# Mutational analysis of an antibody Fv against a molybdopterin synthase sulfur carrier subunit

## The target surface and the starting antibody

The target is the molybdopterin synthase sulfur carrier subunit from the Bacteroidota/Chlorobiota group, a small protein that supplies sulfur during molybdenum cofactor synthesis. The antibody covers a helical stretch around Gln33, Lys37, Arg43 and Phe44, together with the neighbouring loop from Ala48 to Glu52. This surface is chemically mixed: Lys37 and Arg43 are basic, Glu49 and Glu52 are acidic, and Phe44 offers an aromatic face.

Target sequence: MMVTVRLPGSLRSFAGNKSECSMDGATVDEVLQNLTKQYAGLRFQLYAESGELRRFVNIFVNKDDIRGLHAGHTNVRTGDVISIIPSIAGG

The binder is an Fv, one heavy-chain and one light-chain variable domain, with residues numbered sequentially along each chain.

Starting antibody: VH: EVQLVESGGGLVQPKGSLKLSCAASGFTFSNYFMNWVRQAPGKGLEWVARIERKSKNYVTYYADSVKDRFTISRDDSQSMLYLQMNNLKTEDTAMYYCVRGFFFYWGQGTSVTVSS VL: DIQMTQSPASLSASVGETVTITCRASGNEYAAPAWFQQKQGKSPQLLVYNVKTLADGVPSRFSGSGSGTQYSLKINSLQPEDFGSYYCQHDDSHSSTFGGGTKLEIK

The predicted pose of the binder on its target:
């Protein structure tokens, strides 16, 4: 599945200053894994040392927060938009 | 204080088997993916294998040099990481390190010698 | 299938000098490498990750830089404790690749 990943301003420098990337994957986890395989610097922005997504990183598929779905196992379809939205207060 | 203590190294003949262990303490072991890294005498570092957390279904990854011969596993209830090494070759001779997550913490290593 | 080509393989320098170690990442323009120090007889220790971020407790005389396929570790004003081996590393979500290493010896 080809999906669009939208990057917030704070992350764009890690991804060649792009605001959006096209990524392949069947689940949110798979898409984010492919994203960080291509842009290795994003690993440390998205994941804690444990390899879990950071608490202050919110992931949406279209309009839905994945925490209300199947989290990283949430399925995606071609044309879906994954949005990465950092929480300012999640420090 | 994070601690990773490897054990189980020793001298083994080619085509033999050996199982390495890593005892983890000072952190919640089940929350971290884990690695094995090795270093042949006088040589550089070589990543060997990775195992993910339970929430990632314990997915494993291997270097091509060890694929189908080595098996990484973990026991979260005992905070233990393992490396089962089968069909050993002389080029597997190395110090083997247990490494946590993004490589911030390394054990002291356990020495494996494969010699005929 | 990224290769990390590290140079030089060995380097002699005196206390107080500044040295630079380089690492070229083939096959990915966004490798974002880490750097490790290994003193003789010891386990490796993380110095720098994500190109230029110092690990906790690493002195500011260490700095990482680079972009694209070319990356460097710079050590300003060498101290006696800095001699040892240095490795760059690329890690994707599946595997890790280390550079061949640089042995830094006292002159």
């Amino acid at each position: 599945m080809m999906v669009t990943v939208r990057l917030p301003g704070s992350l764009r420098s890690f991804a060649g200053n792009k605001s959006e990337c096209s990524m392949d994957g069947a689940t949110v986890d798979e898409v984010l894994q492919n994203l960080t395989k291509q842009y290795a610097g994003l690993r440390f922005q998205l994941y804690a040392e444990s390899g879990e997504l950071r608490r202050f990183v919110n992931i949406f598929v279209n309009k839905d927060d994945i925490r209300g779905l199947h989290a990283g196992h949430t399925n995606v379809r071609t044309g879906d938009v994954i949005s990465i939205i950092p929480s300012i207060a999640g420090g | 204080e994070v601690q990773l203590v490897e054990s189980g190294g020793g001298l083994v003949q080619p085509k033999g088997s050996l199982k390495l262990s890593c005892a983890a303490s000072g952190f919640t072991f089940s929350n971290y993916f884990m690695n094995w890294v090795r270093q042949a005498p006088g040589k550089g570092l070589e990543w060997v294998a990775r195992i993910e957390r339970k929430s990632k279904n314990y997915v494993t990854y291997y270097a091509d040099s060890v694929k189908d011969r080595f098996t990484i596993s973990r026991d979260d209830s005992q905070s233990m990481l393992y490396l089962q090494m089968n069909n050993l070759k002389t080029e597997d001779t190395a110090m083997y390190y247990c490494v946590r997550g993004f490589f911030f913490y390394w054990g002291q290593g356990t020495s494996v010698t494969v010699s005929s | 299938d990224i290769q990390m080509t590290q140079s030089p393989a060995s380097l002699s320098a005196s206390v107080g000098e500044t040295v630079t170690i380089t690492c070229r990442a083939s096959g990915n323009e966004y490798a974002a490498p880490a750097w490790f120090q290994q003193k003789q007889g010891k386990s490796p220790q993380l110095l720098v990750y994500n190109v230029k971020t110092l690990a906790d407790g690493v002195p500011s005389r260490f700095s990482g830089s680079g972009s694209g396929t070319q990356y460097s570790l710079k050590i300003n004003s060498l101290q006696p404790e800095d001699f040892g081996s240095y490795y760059c590393q690329h890690d994707d979500s599946h595997s890790s690749t280390f550079g061949g290493g640089t042995k830094l010896e006292i002159k």

In the starting model, the heavy chain faces mainly the acidic loop. Its Tyr32 and Phe33 contact target Ser50, Arg100 forms a salt bridge with target Glu49, and Phe102 spans target Arg43 to Glu49. The light chain lies over the helical side, where Asp91 pairs with target Arg43. Structures and outcomes alike are predictions from a computational model; no binding was measured. Each mutant is compared with the reference, the best design so far.

## Heavy-chain p.Ser55Thr

If the reference is given heavy-chain p.Ser55Thr, it will likely bind the target no differently, and the reference stands. Residue 55 lies in CDR-H2, where both the old serine and the new threonine make only marginal contact with target His73. The added methyl group is small and keeps the hydroxyl, which probably explains the neutral prediction.

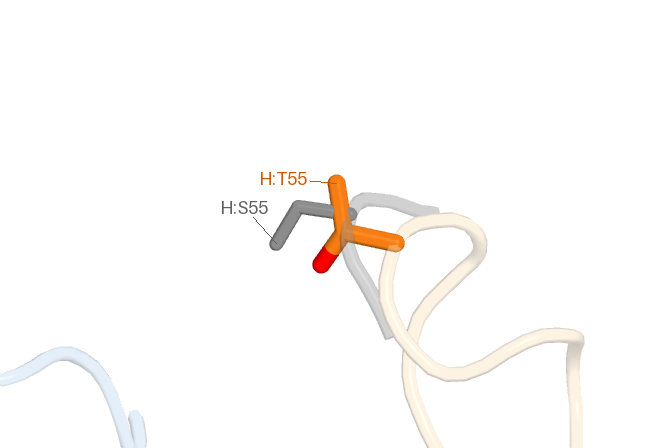
Close-up of heavy-chain p.Ser55Thr, with the old side chain in gray and the new one in orange; target residues would be blue, but none is close enough to be drawn. Only one of the repeated predictions is pictured each time, with dashes for its possible hydrogen bonds; the text counts only contacts that most of the models share.

## Heavy-chain p.Gly101Glu

For the heavy-chain p.Gly101Glu mutant, the predicted binding affinity declines by a large margin, so the reference is kept. Gly101 sits in CDR-H3 and grazes target Glu49. The model cannot place the glutamate reliably. A bulky, negatively charged side chain beside an acidic target residue is a likely cause of the loss.

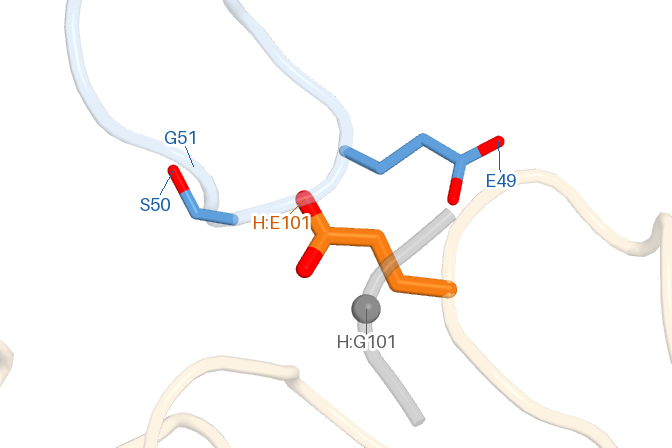
Close-up of heavy-chain p.Gly101Glu with target residues Glu49, Ser50 and Gly51.

## Heavy-chain p.Phe102Asn + light-chain p.Ser93Tyr

The heavy-chain p.Phe102Asn + light-chain p.Ser93Tyr mutant should bind the target far less tightly than the reference, which is retained. In CDR-H3, Phe102 contacts target Arg43, Phe44, Tyr47, Ala48 and Glu49; in CDR-L3, Ser93 contacts target Gln33. Neither replacement settles into a dependable position. Exchanging a large aromatic ring for a small polar side chain plausibly contributes, but the two mutations are not separated here.

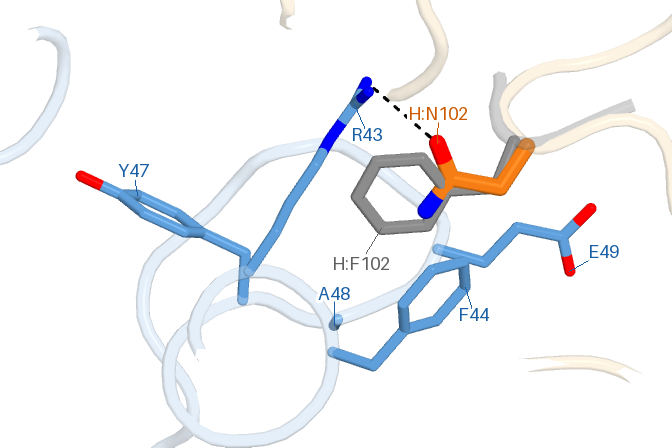
Close-up of heavy-chain p.Phe102Asn with target residues Arg43, Phe44, Tyr47, Ala48 and Glu49.

## Heavy-chain p.Arg53Lys

Given heavy-chain p.Arg53Lys, the reference will likely bind the target about as well as before, and it remains unchanged. The CDR-H2 arginine hydrogen-bonds to the backbone of target Ser50 and Gly51 and contacts Gly51 and Glu52. Lysine keeps only the bond to Ser50, but gains a salt bridge with target Glu52. Retaining the positive charge against this acidic loop probably balances the exchange.

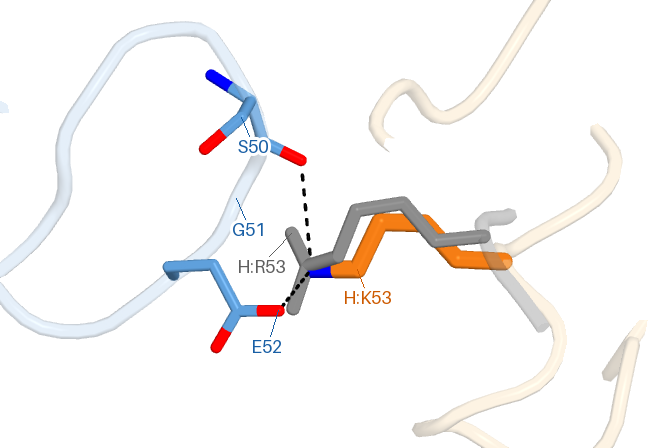
Close-up of heavy-chain p.Arg53Lys with target residues Ser50, Gly51 and Glu52.

## Heavy-chain p.Asn31Ser + light-chain p.Ser93Glu

For the heavy-chain p.Asn31Ser + light-chain p.Ser93Glu mutant, the predicted binding affinity improves, and both mutations pass into the reference. Residue 31, in CDR-H1, touches target Ser50 only lightly before and after, while its slight contact with Glu52 disappears. In CDR-L3, Glu93 keeps the serine's contact with target Gln33.

The contacts do not explain the gain: light-chain Asp91 and Asp92 lose some of theirs, and heavy-chain Arg50 now lies near the like-charged target Arg43. Negative charge close to target Lys37 and Arg43 may help, though the pair leaves this untested.

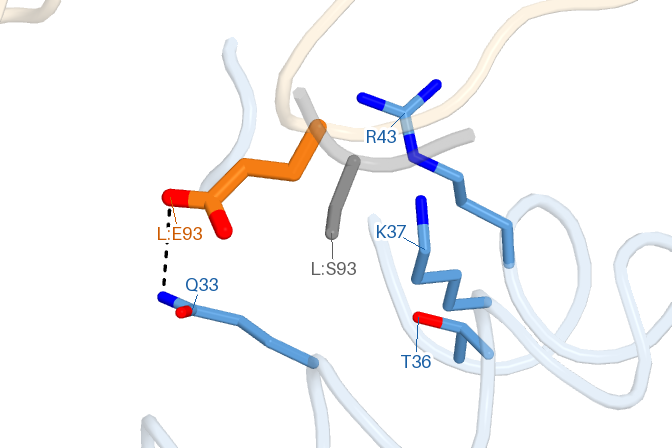
Close-up of light-chain p.Ser93Glu with target residues Gln33, Thr36, Lys37 and Arg43.

## Heavy-chain p.Tyr32Ser + heavy-chain p.Phe102Leu

The heavy-chain p.Tyr32Ser + p.Phe102Leu mutant should bind the target less tightly than the reference, which is not replaced. Ser32, in CDR-H1, loses the tyrosine's contact with target Glu49 but keeps Ser50. Leu102 gains a backbone-to-backbone hydrogen bond with Glu49, yet of the phenylalanine's five target contacts only Glu49 remains. Losing two aromatic rings is a reasonable explanation, with the share of each unknown.

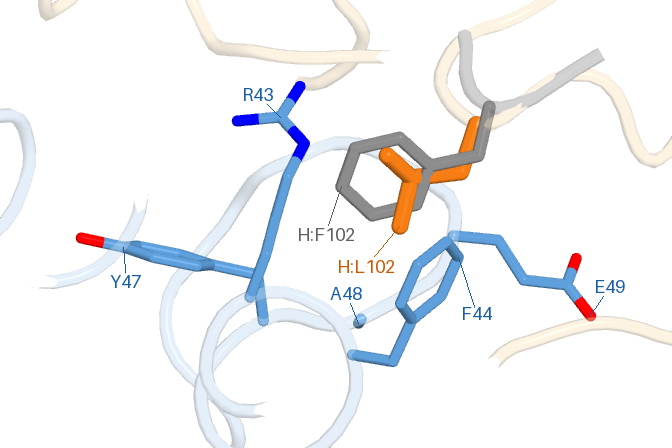
Close-up of heavy-chain p.Phe102Leu with target residues Arg43, Phe44, Tyr47, Ala48 and Glu49.

## Heavy-chain p.Tyr32Phe + light-chain p.Ala32Gln

If the reference is given heavy-chain p.Tyr32Phe + light-chain p.Ala32Gln, it will likely bind the target far worse, so neither mutation is carried forward. Phe32 preserves the tyrosine's contacts with target Glu49 and Ser50. In CDR-L1, Gln32 keeps the alanine's contact with target Ala40 and adds Gly41. The contacts therefore do not explain the predicted drop, and the pair does not show which mutation causes it.

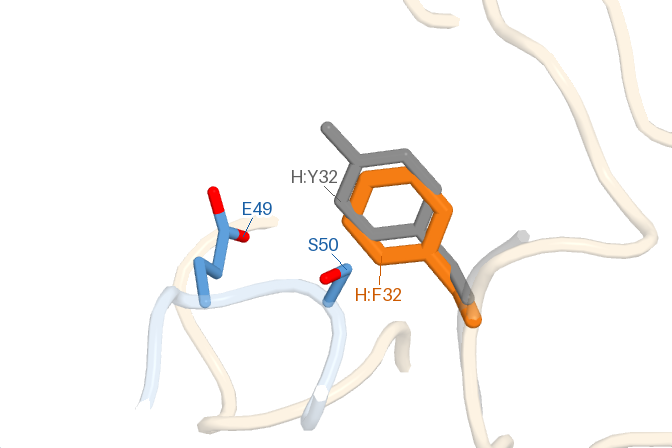
Close-up of heavy-chain p.Tyr32Phe with target residues Glu49 and Ser50.

## Heavy-chain p.Phe102Asp

For the heavy-chain p.Phe102Asp mutant, the predicted binding affinity declines steeply, and the reference holds its place. The phenylalanine's broad contact, from target Arg43 through Glu49, has no dependable counterpart in the mutant. Aspartate is small, charged and non-aromatic, so it is probably a poor substitute beside target Phe44 and the acidic Glu49.

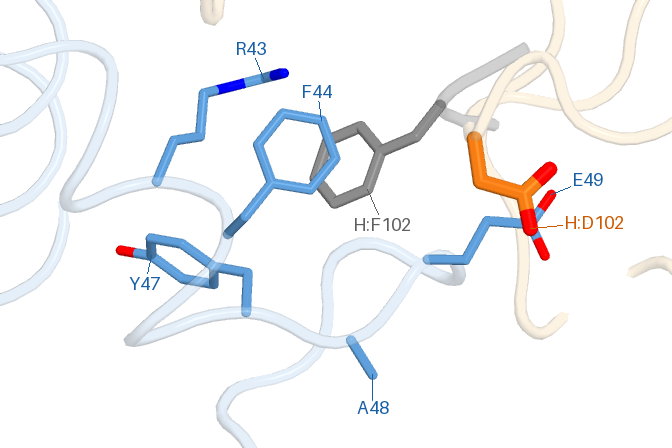
Close-up of heavy-chain p.Phe102Asp, with the mutant laid onto the earlier design's pose and target residues Arg43, Phe44, Tyr47, Ala48 and Glu49 shown.

## Heavy-chain p.Tyr32Asn + light-chain p.Ala32Met

The heavy-chain p.Tyr32Asn + light-chain p.Ala32Met mutant should bind the target far less tightly than the reference, which again stays. Tyr32 contacts target Glu49 and Ser50, and light-chain Ala32 contacts target Ala40. The model finds no reliable position for either new side chain. Loss of the tyrosine ring and the greater bulk of methionine are both possible causes, and they cannot be told apart.

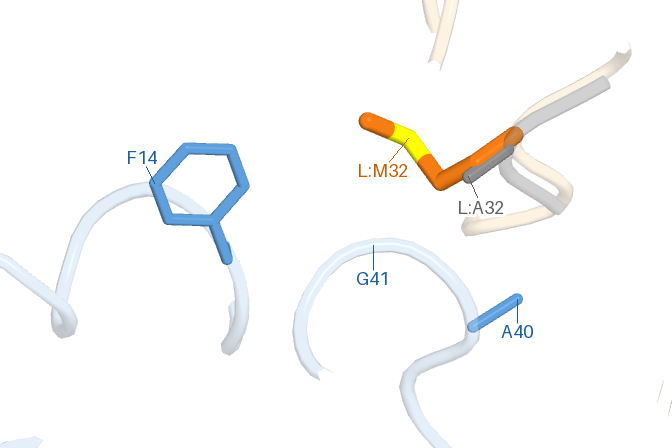
Close-up of light-chain p.Ala32Met with target residues Phe14, Ala40 and Gly41.

## Heavy-chain p.Phe102Ile

With heavy-chain p.Phe102Ile, the reference will likely bind the target far worse, so the phenylalanine is kept. Isoleucine retains contact with target Phe44 and Glu49 but loses Arg43, Tyr47 and Ala48. It is hydrophobic, like phenylalanine, which suggests that greasiness alone is not enough at this position and that the larger aromatic ring matters.

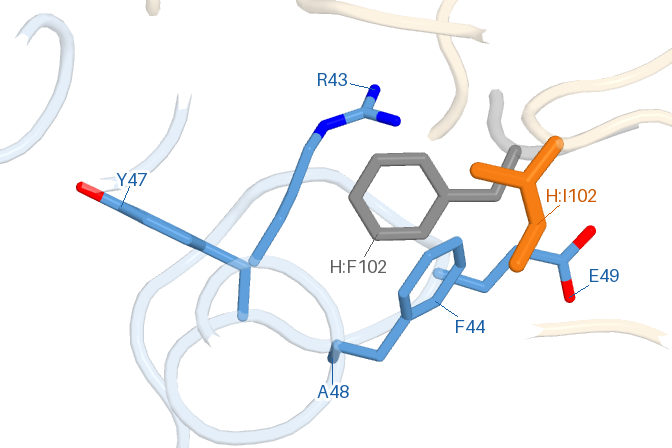
Close-up of heavy-chain p.Phe102Ile with target residues Arg43, Phe44, Tyr47, Ala48 and Glu49.

## Heavy-chain p.Phe33Ser + heavy-chain p.Tyr105Ala

For the heavy-chain p.Phe33Ser + p.Tyr105Ala mutant, the predicted binding affinity declines sharply, and the reference is unchanged. In CDR-H1, Phe33 contacts target Ser50 and Gly51; in CDR-H3, Tyr105 lightly meets target Glu49. Neither replacement makes a lasting target contact. Arg53 gains contact with Ser50, but Phe102 loses Tyr47. Two aromatic side chains cut to small ones probably leave the surface poorly covered, though their effects remain joined.

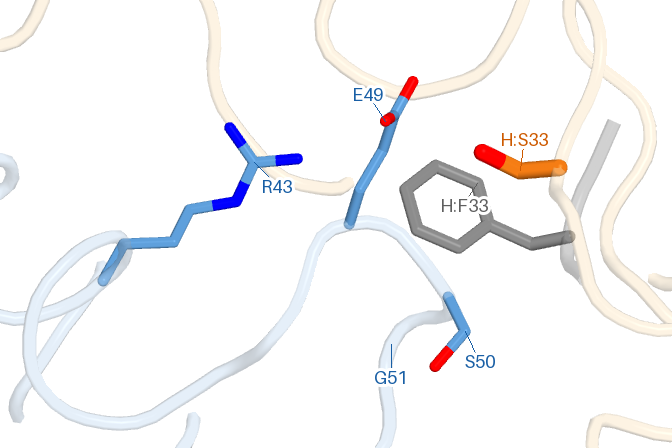
Close-up of heavy-chain p.Phe33Ser with target residues Arg43, Glu49, Ser50 and Gly51.

## Heavy-chain p.Arg100Ile + light-chain p.Tyr30Phe

The heavy-chain p.Arg100Ile + light-chain p.Tyr30Phe mutant should bind the target much less tightly than the reference, which is preserved. CDR-H3 Arg100 forms a salt bridge with target Glu49. CDR-L1 Tyr30 contacts target Gly16 and Tyr39 and shares a backbone-to-backbone hydrogen bond with Ala40. Neither mutated residue is placed reliably. Isoleucine cannot replace the arginine's charge, a likely but unisolated contribution.

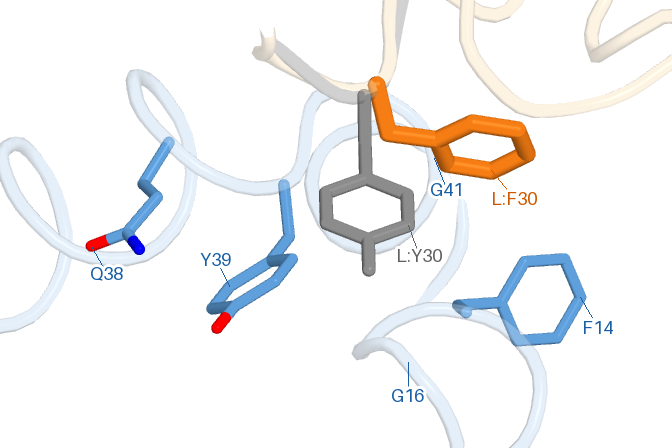
Close-up of light-chain p.Tyr30Phe, with the mutant laid onto the earlier design's pose and target residues Phe14, Gly16, Gln38, Tyr39 and Gly41 shown.

## Heavy-chain p.Ser31Ile

If the reference is given heavy-chain p.Ser31Ile, it will likely bind the target to much the same degree, and Ser31 stays. The serine only skims target Ser50, whereas isoleucine makes fuller contact with it. A hydrophobic side chain against a polar serine probably gains little, in keeping with the flat prediction.

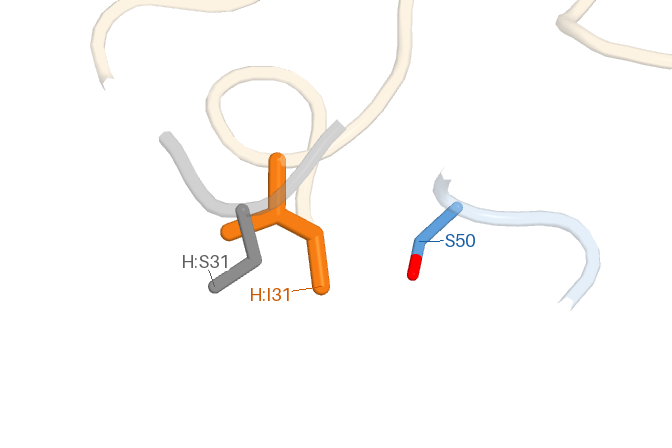
Close-up of heavy-chain p.Ser31Ile with target residue Ser50.

## Light-chain p.His90Trp + light-chain p.Glu93Leu

For the light-chain p.His90Trp + p.Glu93Leu mutant, the predicted binding affinity holds steady, so neither mutation is adopted. Both residues lie in CDR-L3. Trp90 adds a faint contact with target Lys37 to the histidine's faint one with Ala40, and Leu93 extends the glutamate's contact with Gln33 to Thr36 and Tyr47. Against this, Asp91 loses its salt bridge with target Arg43. Wider hydrophobic contact may offset the lost charge pairing.

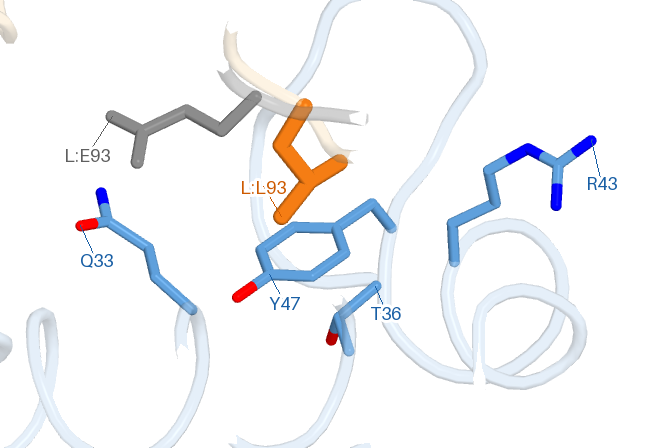
Close-up of light-chain p.Glu93Leu with target residues Gln33, Thr36, Arg43 and Tyr47.

## Light-chain p.Tyr49Phe

The light-chain p.Tyr49Phe mutant should bind the target as well as the reference, which keeps its tyrosine. This framework residue contacts target Phe44, and phenylalanine does the same. The two differ by one hydroxyl, so the aromatic ring is probably the part that counts here.

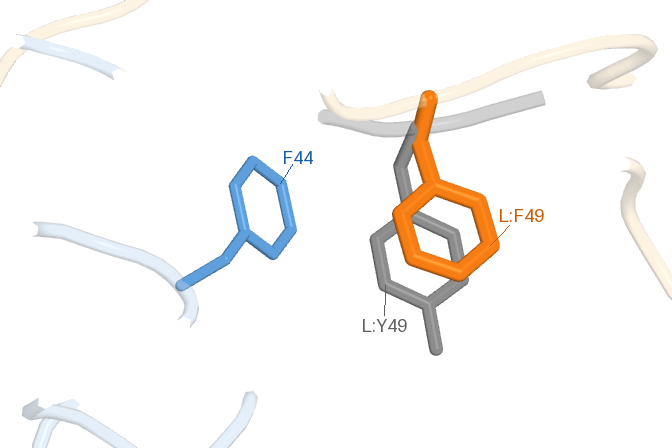
Close-up of light-chain p.Tyr49Phe with target residue Phe44.

## Heavy-chain p.Phe102Tyr

Given heavy-chain p.Phe102Tyr, the reference will likely bind the target better, and the tyrosine is carried forward. Tyr102 keeps contact with target Arg43, Phe44 and Glu49 and gains a backbone-to-backbone hydrogen bond with Glu49, while giving up Tyr47 and Ala48. Nearby, Asp91, Asp92 and Glu93 of the light chain gain contacts with target Arg43, Lys37 and Thr36 respectively. Keeping the ring while adding a polar hydroxyl probably suits this mixed surface.

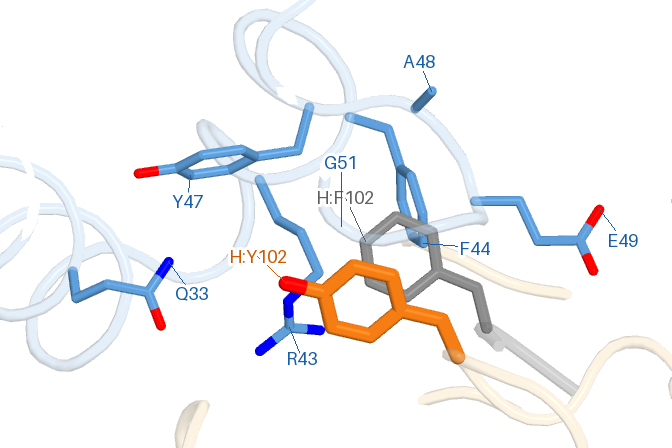
Close-up of heavy-chain p.Phe102Tyr with target residues Gln33, Arg43, Phe44, Tyr47, Ala48, Glu49 and Gly51.

## Heavy-chain p.Phe33Leu + light-chain p.His94Thr

For the heavy-chain p.Phe33Leu + light-chain p.His94Thr mutant, the predicted binding affinity improves, and both mutations enter the reference. Leu33 keeps contact with target Ser50 and gains a backbone-to-backbone hydrogen bond with it, but loses Gly51. In CDR-L3, His94 has no steady target contact, whereas Thr94 hydrogen-bonds to target Lys37. Heavy-chain Tyr61 also gains a hydrogen bond to Gln33, while Arg53 loses its bond to the Ser50 backbone. The new polar contacts may account for the gain, but credit cannot be divided between the mutations.

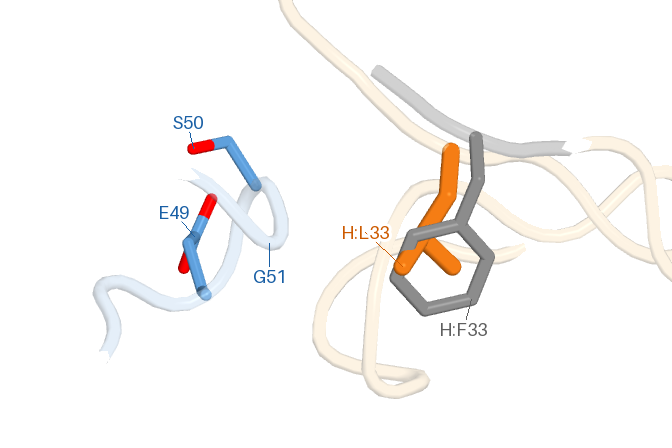
Close-up of heavy-chain p.Phe33Leu with target residues Glu49, Ser50 and Gly51.

## Heavy-chain p.Phe104Leu + light-chain p.Asn50Ser

The heavy-chain p.Phe104Leu + light-chain p.Asn50Ser mutant should bind the target far less tightly than the reference, and neither mutation is kept. CDR-H3 Phe104 contacts target Phe44 and Glu49, but Leu104 reaches only Glu49. In CDR-L2, Asn50 brushes several target residues, including Phe44, the only one Ser50 still touches. Heavy-chain Leu33 and Tyr102 also lose contacts with the loop. Loss of the aromatic ring facing Phe44 is a plausible factor, though not an isolated one.

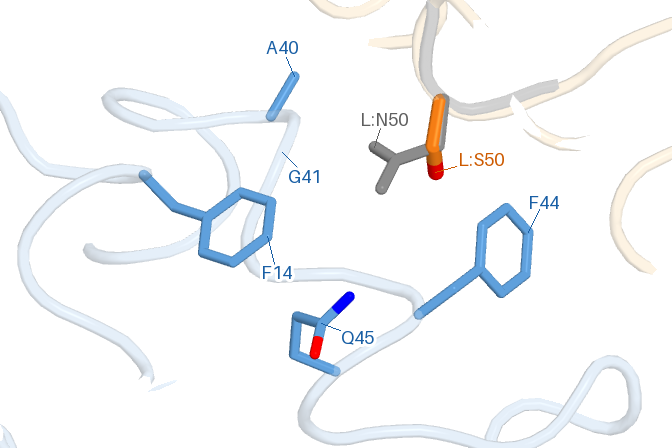
Close-up of light-chain p.Asn50Ser with target residues Phe14, Ala40, Gly41, Phe44 and Gln45.

## The best design

The best design carries heavy-chain p.Asn31Ser + p.Phe33Leu + p.Phe102Tyr and light-chain p.Ser93Glu + p.His94Thr. Its predicted binding is far better than that of the starting antibody.

Final antibody: VH: EVQLVESGGGLVQPKGSLKLSCAASGFTFSSYLMNWVRQAPGKGLEWVARIERKSKNYVTYYADSVKDRFTISRDDSQSMLYLQMNNLKTEDTAMYYCVRGYFFYWGQGTSVTVSS VL: DIQMTQSPASLSASVGETVTITCRASGNEYAAPAWFQQKQGKSPQLLVYNVKTLADGVPSRFSGSGSGTQYSLKINSLQPEDFGSYYCQHDDETSSTFGGGTKLEIK

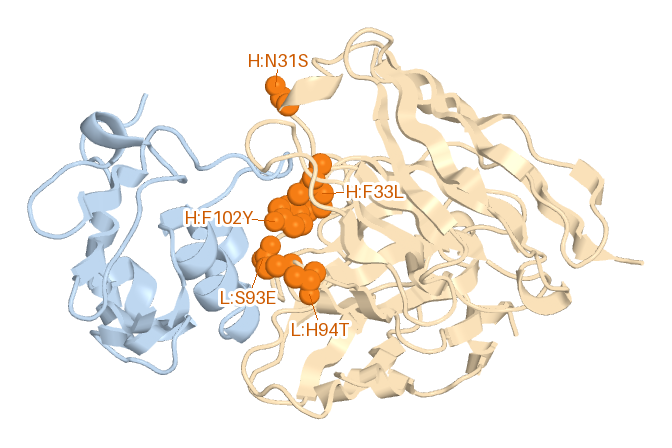
The whole final complex, with the target in pale blue, the binder in pale orange and the side chains that differ from the start as orange spheres.

## What this target wants from a binder

The predictions favor an aromatic residue at heavy-chain position 102, the most thoroughly tested site. Tyrosine surpasses phenylalanine there, while aspartate and isoleucine, each tried alone, are far worse. Asparagine and leucine also fare poorly, though in pairs. A backbone hydrogen bond to target Glu49 is not sufficient by itself, since the leucine mutant has one too.

Around the acidic loop, the predictions favor positive charge. Heavy-chain Arg53 tolerates lysine, and Arg100 pairs with target Glu49, although its replacement was tested only alongside another mutation. Gly101 should stay small and uncharged, as far as its single glutamate mutant shows. At position 33 a hydrophobic side chain looks preferable to serine, and Tyr32 and Phe104 are best left alone; for all three, the evidence comes from paired mutations.

On the light chain, Asp91, Asp92 and Glu93 all form salt bridges with target Lys37 or Arg43 in the final model, and Thr94 hydrogen-bonds to Lys37. Acidic and polar side chains therefore seem well suited to this basic patch, but the leucine mutant at position 93, paired with a tryptophan at 90, scarcely changes the prediction. Position 49 needs an aromatic ring more than a hydroxyl. Ala32 is safest left small, since both larger replacements accompany steep predicted losses, always with a change at heavy-chain Tyr32.

The main things to avoid are non-aromatic side chains at heavy-chain position 102 and added negative charge in CDR-H3 near target Glu49. Heavy-chain positions 31 and 55, at the margin of the interface, offer little: isoleucine at 31 and threonine at 55 leave the prediction essentially unchanged.